# Side-chain swaps in a nanobody against an Alphaproteobacteria toxin

The target was a toxin from Alphaproteobacteria.

Target sequence: MAEFRLRPEADDDLASIWRWTLDRWSRNQADDYHDTLTAAMALLAEEPHRGQSAADIDEGLMRRTCNAHVIFYRLANHGIDVVRVLHAKMNWATHLKDDE

Starting nanobody binder, numbered sequentially along the chain: QVQLVESGGGSVQAGGSLRLSCAASGSILSFLVVGWFRQAPGKEREGVAALFVKSRYAYYANSVKGRFTVSLDNAKNTVYLQMNSLKPEDTALYYCAAVRRILTFSLSPEVFDYWGQGTQVTVSA

Predicted complex (target, then binder):
């Protein structure tokens, strides 16, 4: 059964997105967007091919756009590991360049 | 403390249908995921279906895909499990479960924090 697991940095990204959305919109919209992002991760765990290669950033990295953000993930035995959730207009290489 | 209460269990012949209900004492929309689990005598509790309550994305075990449908009626604060084309192998105690936040998503019991007491489904040949 396919699973997704959040790396600590991705969990922090989701928390930051939630707070940002709360500050500009509402608690309901922040909760709705969090659900949307995490449901997209569940779909990617089942159908990892729905994303695109991000090997130009780091070998084995995959990505999928979800609204204003991009979900970065890697294939794993259990399904996927969600590495980061970054805004579509960020410089991704700067934020994804780690040895983890 | 939020309580989950299942209902709608019963006996049915193979090929029949049942609809289970999971009512919450607090708002069902306060959860991220609501799931259905089942446990047959002498077996481990296994995940059947899950629903991301706001986006309505549904996730199913392979053994029930195409036969079972999970849904939410927000006005009634209730999640349903529609079970069609029932088989004797579906006989089990069915549980509703919920969680507000996850670091790992799977249809494993340890992901879920809130549990009902269960409702029996019996499917005769």
């Amino acid at each position: 059964m396919a699973e997704f697991r959040l790396r600590p940095e991705a969990d922090d990204d989701l928390a930051s997105i939630w707070r940002w959305t709360l500050d500009r919109w509402s608690r309901n919209q922040a909760d709705d967007y969090h659900d949307t992002l995490t449901a997209a991760m569940a779909l990617l765990a089942e159908e990892p091919h729905r994303g695109q290669s991000a090997a130009d950033i780091d070998e084995g990295l995959m990505r999928r756009t979800c609204n204003a953000h991009v979900i970065f993930y890697r294939l794993a035995n259990h399904g996927i590991d969600v590495v980061r959730v970054l805004h579509a207009k960020m410089n991704w290489a700067t934020h994804l360049k780690d040895d983890e | 403390q939020v309580q989950l209460v299942e209902s709608g269990g019963g006996s049915v012949q193979a090929g029949g249908s049942l609809r289970l209900s999971c009512a919450a004492s607090g708002s069902i929309l306060s959860f991220l995921v609501v799931g259905w689990f089942r446990q047959a005598p002498g077996k481990e509790r296994e995940g059947v279906a899950a629903l991301f309550v706001k986006s309505r994305y549904a996730y199913y075990a392979n053994s029930v895909k195409g036969r079972f449908t999970v849904s939410l009626d927000n006005a009634k604060n209730t999640v349903y499990l529609q079970m069609n084309s029932l088989k004797p192998e579906d006989t089990a105690l069915y549980y509703c479960a919920a969680v507000r936040r996850i670091l790992t998503f799977s249809l494993s019991p340890e992901v879920f924090d809130y549990w009902g007491q269960g409702t029996q489904v019996t499917v005769s040949a």

Nothing was assayed; every structure and every effect on binding was predicted by a model.

## Trial 1: L32Q

The binder's L32, in CDR1, rested against H34 and D35 on a target helix. With L32Q, binding was expected to decrease sharply relative to the parent sequence, meaning the best design so far. The model found no reliable pose. Glutamine's polar amide probably made a poor substitute for leucine's nonpolar surface against the helix.

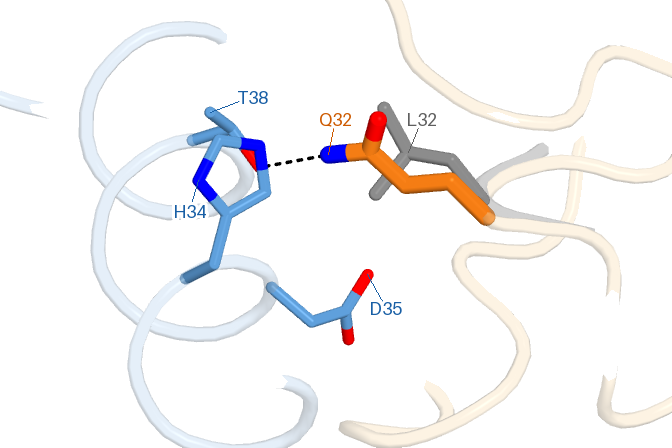
L32Q beside the target's H34, D35 and T38, with the old side chain gray, the new one orange and target residues blue. These views use one predicted model apiece and draw its polar contacts as dashes; a bond that most other predictions lack is treated as absent in the text.

## Trial 2: S106N

The binder's S106, in CDR3, touched E3 on a target strand. Our calculations indicated that S106N disfavored complex formation. Asparagine kept that contact and added a hydrogen bond to E3, but the binder's L32 lost touch with the target's H34. The larger side chain may have shifted the binder, costing more than the new bond returned.

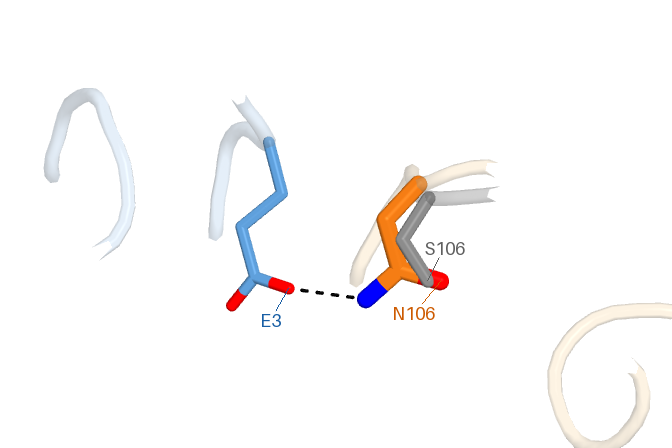
S106N beside the target's E3.

## Trial 3: Y57Q

In CDR2, the binder's Y57 lay across the target's A39, A42 and L43 and hydrogen-bonded to E46. Carrying Y57Q, the binder was predicted to bind far worse than the parent sequence. No dependable complex emerged. Glutamine can form hydrogen bonds, but it presumably could not cover this hydrophobic patch as a broad ring did.

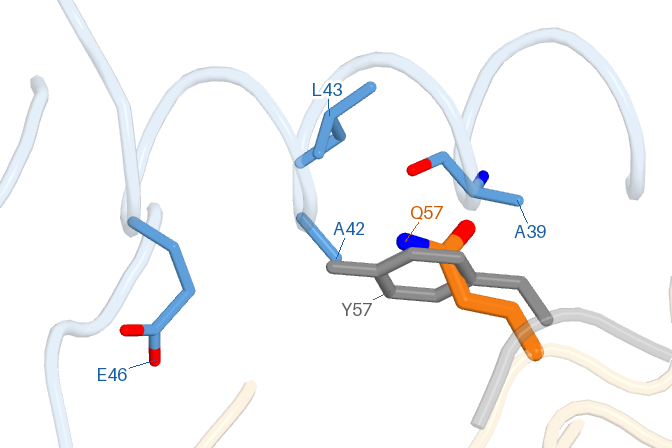
Y57Q with the target's A39, A42, L43 and E46.

## Trial 4: R101H

The binder's R101, in CDR3, formed a salt bridge with the target's D11. With R101H, predicted affinity fell steeply. The model could not place the variant with confidence. Histidine is shorter than arginine and mostly uncharged at neutral pH, so it probably could not sustain the pairing.

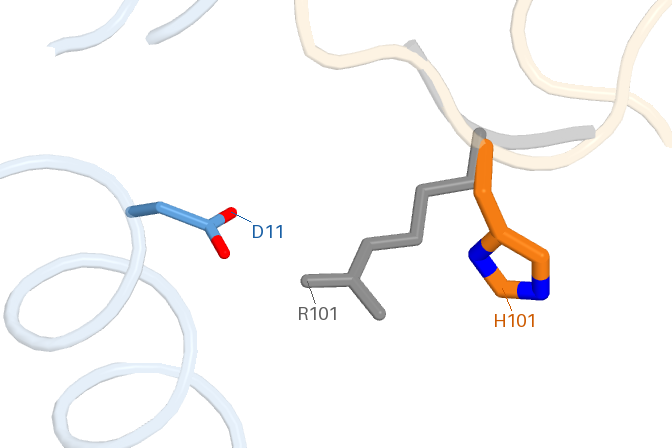
R101H near the target's D11.

## Trial 5: S106D

This swap put aspartate in place of the binder's serine next to the target's E3. The predicted outcome for S106D was a large loss of affinity. No trustworthy pose was obtained. Aspartate resembles asparagine in size but is negatively charged, so repulsion from E3 may explain why it fared worse still.

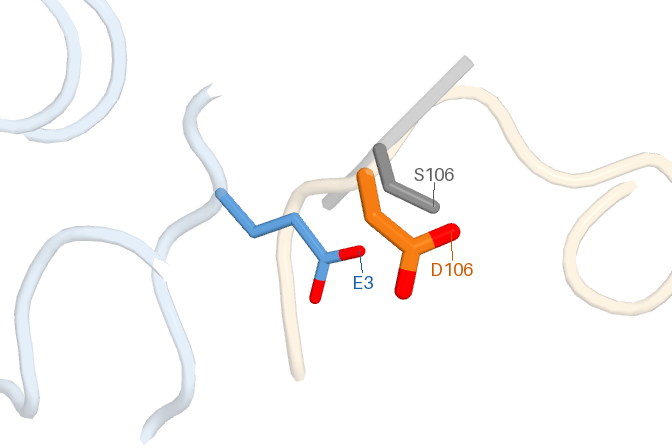
S106D overlaid on the parent's pose, beside the target's E3.

## Trial 6: Y59K

The binder's Y59, in CDR2, contacted the target's M1 and E46 and hydrogen-bonded to the backbone of A2. With Y59K, binding was expected to drop far below that of the parent sequence. The variant's placement was uncertain. Lysine could in principle pair with E46, but a flexible chain probably could not replace a rigid ring spanning the target's helix and N-terminus.

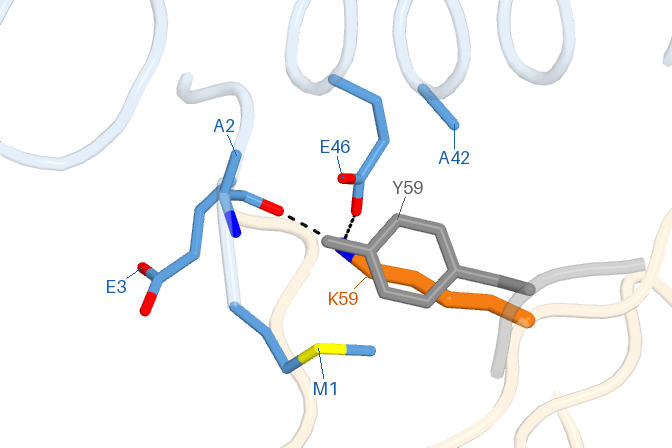
Y59K with the target's M1, A2, E3, A42 and E46.

## Trial 7: T104V

The binder's T104, in CDR3, leaned on R5 of the target strand. Our calculations indicated that T104V was roughly neutral toward complex formation, and the parent sequence was retained. Valine made the same contact. It has threonine's branched shape with a methyl in place of the hydroxyl, suggesting that the hydroxyl contributed little.

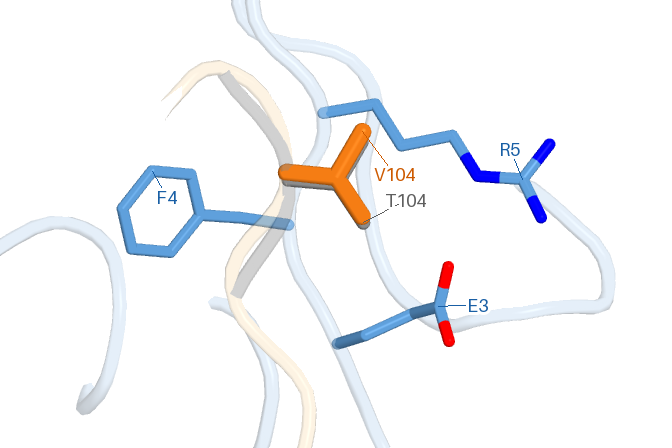
T104V alongside the target's E3, F4 and R5.

## Trial 8: Y57V

Here valine replaced the binder's tyrosine that touched the target's A39, A42, L43 and E46. Carrying Y57V, the binder was predicted to bind worse than the parent sequence. Valine reached only A39, and the salt bridge from the binder's framework residue K65 to the target's E46 also disappeared. Valine was probably too short to cover the patch, and it had no hydroxyl to offer E46.

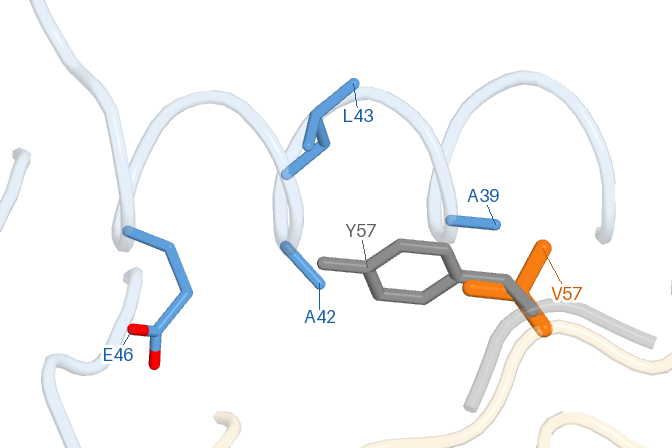
Y57V with the target's A39, A42, L43 and E46.

## Trial 9: Y57L

Leucine was next substituted for the binder's Y57, over the same target patch beside E46. With Y57L, computed affinity decreased greatly. No credible pose resulted. Together, the three swaps suggested that this site needed tyrosine's combination of a flat ring and a polar tip. The contacts did not explain why leucine fared worse than the smaller valine.

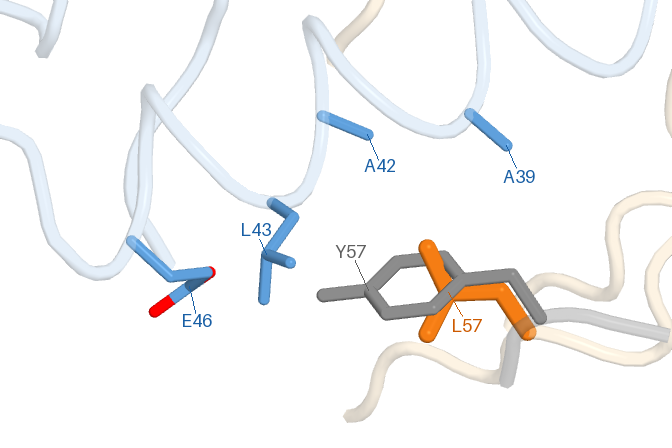
Y57L with the target's A39, A42, L43 and E46.

## Trial 10: F105Y

The binder's F105, in CDR3, made a backbone-to-backbone hydrogen bond with the target's F4 and nestled against F4 and A42. For F105Y, the prediction was a severe loss of affinity. The model settled on no convincing complex. The added hydroxyl may have been crowded, or buried without a partner, in the nonpolar space between the target's strand and helix.

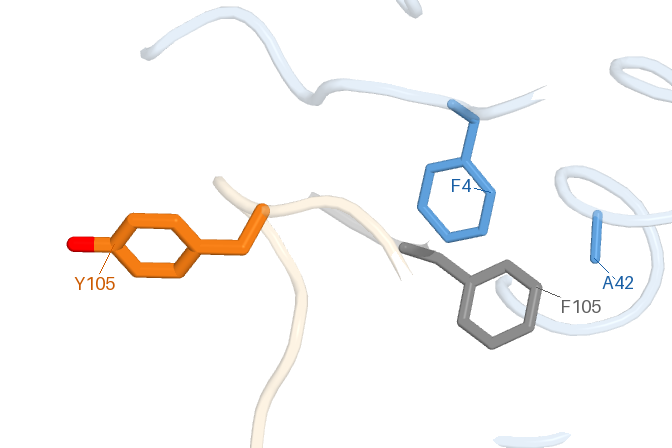
F105Y overlaid on the parent's pose, with the target's F4 and A42.

## Trial 11: T104S

This swap removed a methyl group from the binder's T104, which lay against the target's R5. With T104S, binding was expected to decrease relative to the parent sequence. Serine still touched R5, so the contacts alone did not account for the loss. Threonine and valine both branch at the beta carbon, which favors an extended backbone, and serine may have held CDR3 less firmly along the target strand.

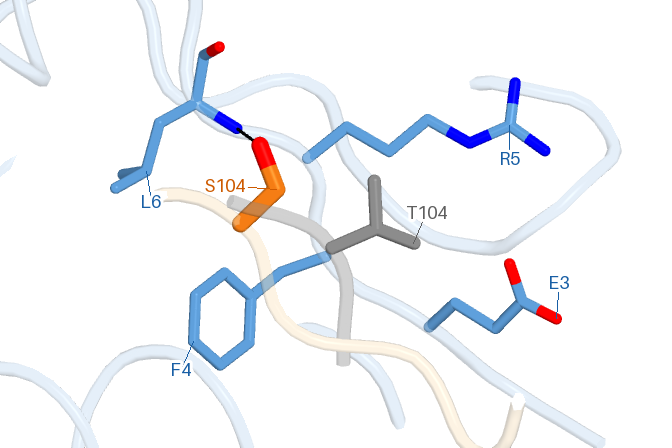
T104S alongside the target's E3, F4, R5 and L6.

## Trial 12: T104A

Alanine next took the place of the binder's threonine beside the target's R5. Our calculations indicated that T104A disfavored complex formation. The R5 contact again survived. With both unbranched residues falling short and valine holding level, branched shape seemed to matter more here than polarity.

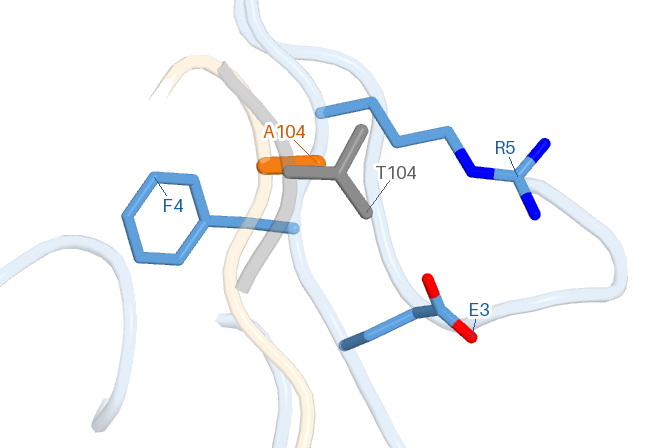
T104A alongside the target's E3, F4 and R5.

## Trial 13: L107R

The binder's L107, in CDR3, sat against the target's M1. Carrying L107R, the binder was predicted to bind much worse than the parent sequence. Its position on the target could not be established. A long, charged arginine was probably a poor partner for the hydrophobic methionine.

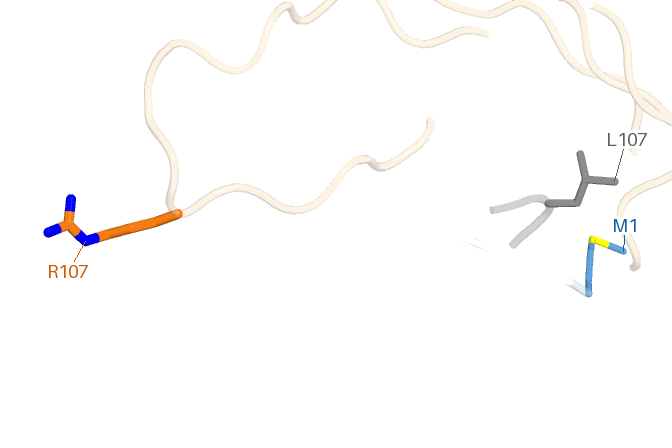
L107R overlaid on the parent's pose, beside the target's M1.

## Trial 14: S55P

The binder's S55, in CDR2, hydrogen-bonded to the target's D35 through both its backbone and its side chain. With S55P, predicted affinity dropped sharply. No reliable binding mode was found. Proline has neither a backbone NH nor a hydroxyl, so it probably forfeited both bonds, and its ring may also have distorted the loop.

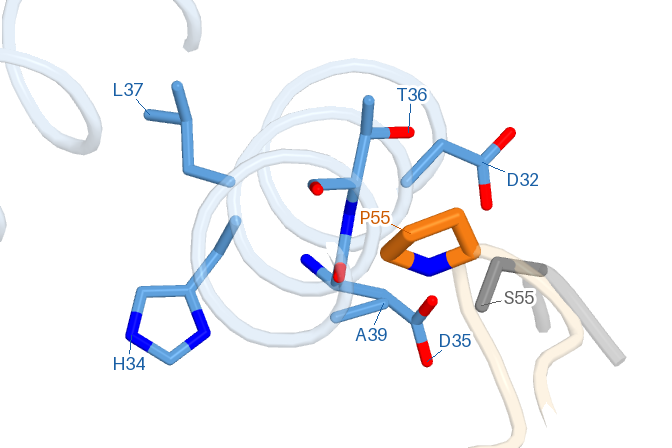
S55P overlaid on the parent's pose, with the target's D32, H34, D35, T36, L37 and A39.

## Trial 15: L103V

The binder's L103, in CDR3, made a backbone-to-backbone hydrogen bond with the target's L6 and touched D11. The predicted outcome for L103V was a gain of affinity, and the variant became the parent sequence.

Valine kept the L6 bond and gave up the D11 contact, while the binder's V53 gained a backbone hydrogen bond to the target's D35. Beta branching may have steadied the extended CDR3, as proposed for position 104. Withdrawing a nonpolar side chain from a charged aspartate may also have helped the binder settle.

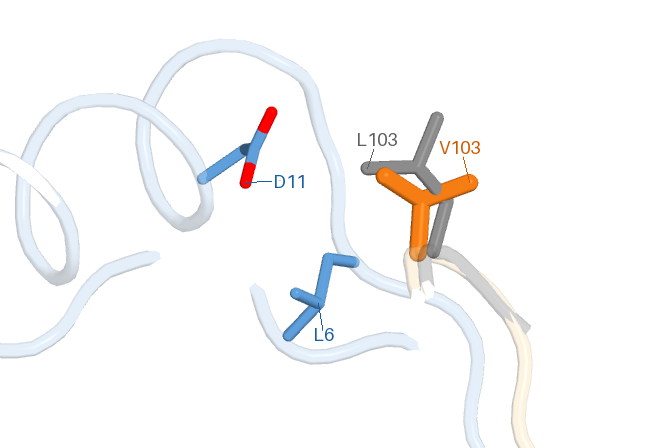
L103V with the target's L6 and D11.

## Trial 16: L107V

On the L103V background, valine replaced the binder's leucine that contacted the target's M1. With L107V, binding was expected to decrease greatly relative to the parent sequence. The modelled complex was unreliable. Considered with L107R, this suggested that the position needed leucine's reach as well as its nonpolar character.

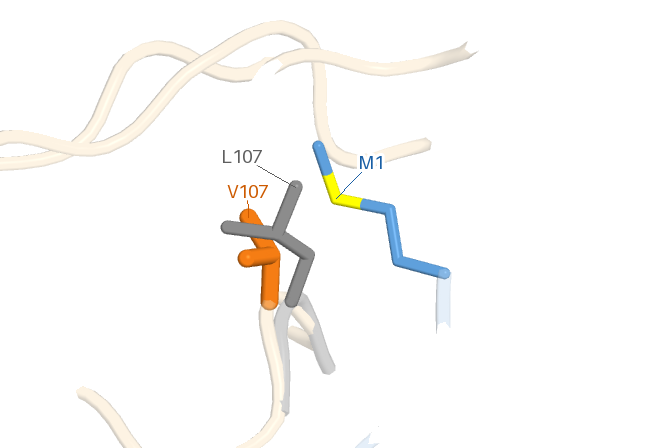
L107V beside the target's M1.

## Trial 17: L32P

Proline was substituted for the binder's L32, which lay against the target's H34 and D35. Our calculations indicated that L32P strongly disfavored complex formation. No pose could be trusted. Like glutamine, proline probably failed to reproduce leucine's fit against the helix, and it may also have bent CDR1.

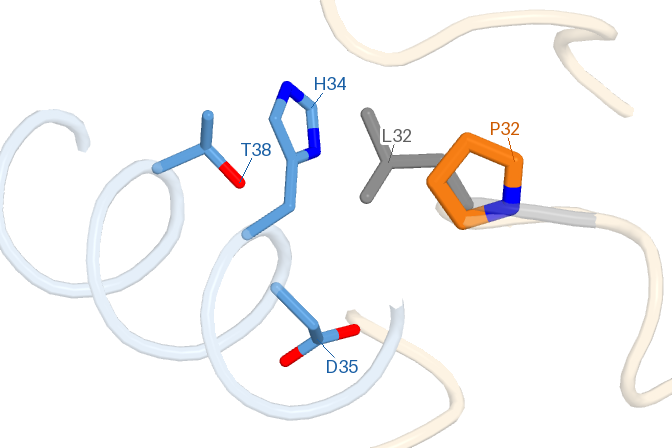
L32P overlaid on the parent's pose, with the target's H34, D35 and T38.

## Trial 18: K54R

The binder's K54, in CDR2, lay against the target's D31, D32 and D35, with a salt bridge to D32 and a backbone hydrogen bond to D35. Carrying K54R, the binder was predicted to bind far better than the parent sequence. The swap was carried forward alongside L103V.

Arginine preserved all of those interactions and added a salt bridge to the target's D31 and a hydrogen bond to N28. Its broad guanidinium group can donate hydrogen bonds in several directions, which probably suited this acidic cluster better than lysine's single amino group.

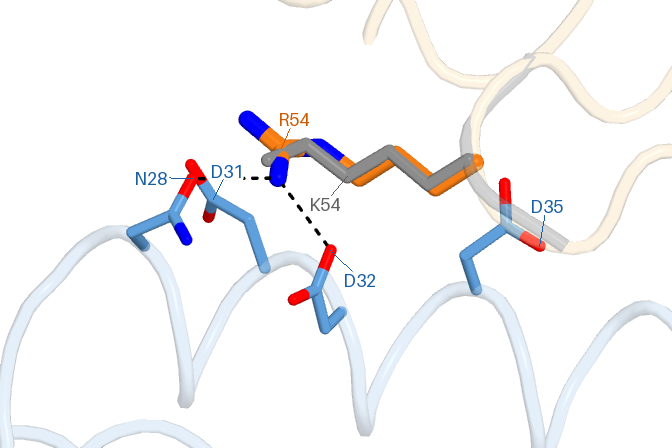
K54R with the target's N28, D31, D32 and D35.

## Trial 19: F52Y

The binder's F52, in CDR2, covered the target's D35, T38, A39 and A42. With F52Y, computed affinity fell far below that of the parent sequence. Tyrosine touched the same four residues, but the binder's neighboring V53 lost its backbone hydrogen bond to D35. Accommodating the hydroxyl may have nudged CDR2 out of position or buried a polar group unfavorably.

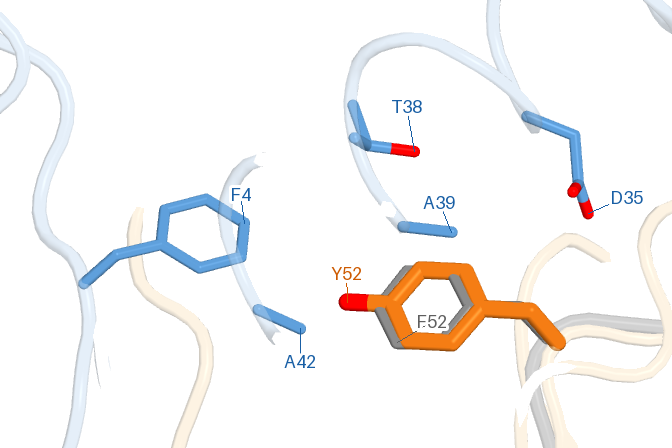
F52Y with the target's F4, D35, T38, A39 and A42.

## The final design

The best design was L103V/K54R, with a confidently modelled interface and far better predicted binding than the starting nanobody.

Final sequence: QVQLVESGGGSVQAGGSLRLSCAASGSILSFLVVGWFRQAPGKEREGVAALFVRSRYAYYANSVKGRFTVSLDNAKNTVYLQMNSLKPEDTALYYCAAVRRIVTFSLSPEVFDYWGQGTQVTVSA

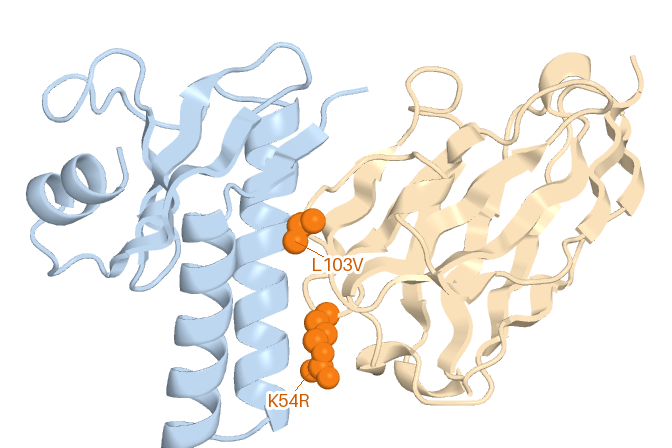
The whole final complex, with the target pale blue, the binder pale orange and the side chains that differ from the start as orange spheres.

## What this target wants from a binder

The predictions favored a binder that gripped both a helix and the N-terminal strand of the target. At the helix's acidic end, they favored arginine at binder position 54, reaching the target's N28, D31 and D32. The target's D35 anchored hydrogen bonds from binder residues 53 to 55, including the serine at 55, while leucine at binder position 32 covered H34 and D35. Farther along, the favored binder residues were phenylalanines at 52 and 105 against nonpolar surface, and tyrosines at 57 and 59 for packing plus hydrogen bonding.

Along the target strand, the predictions favored backbone pairing with F4 and L6, supported in the binder by valine at 103, threonine or valine at 104, a small neutral serine at 106 and leucine at 107. Arginine was preferred to histidine at binder position 101, although its salt bridge to the target's D11 was absent from the final model.

The predictions argued against adding hydroxyls to the two phenylalanines, removing the tyrosine rings, placing proline at 32 or 55, making either leucine shorter or polar, and setting a negative charge beside the target's E3.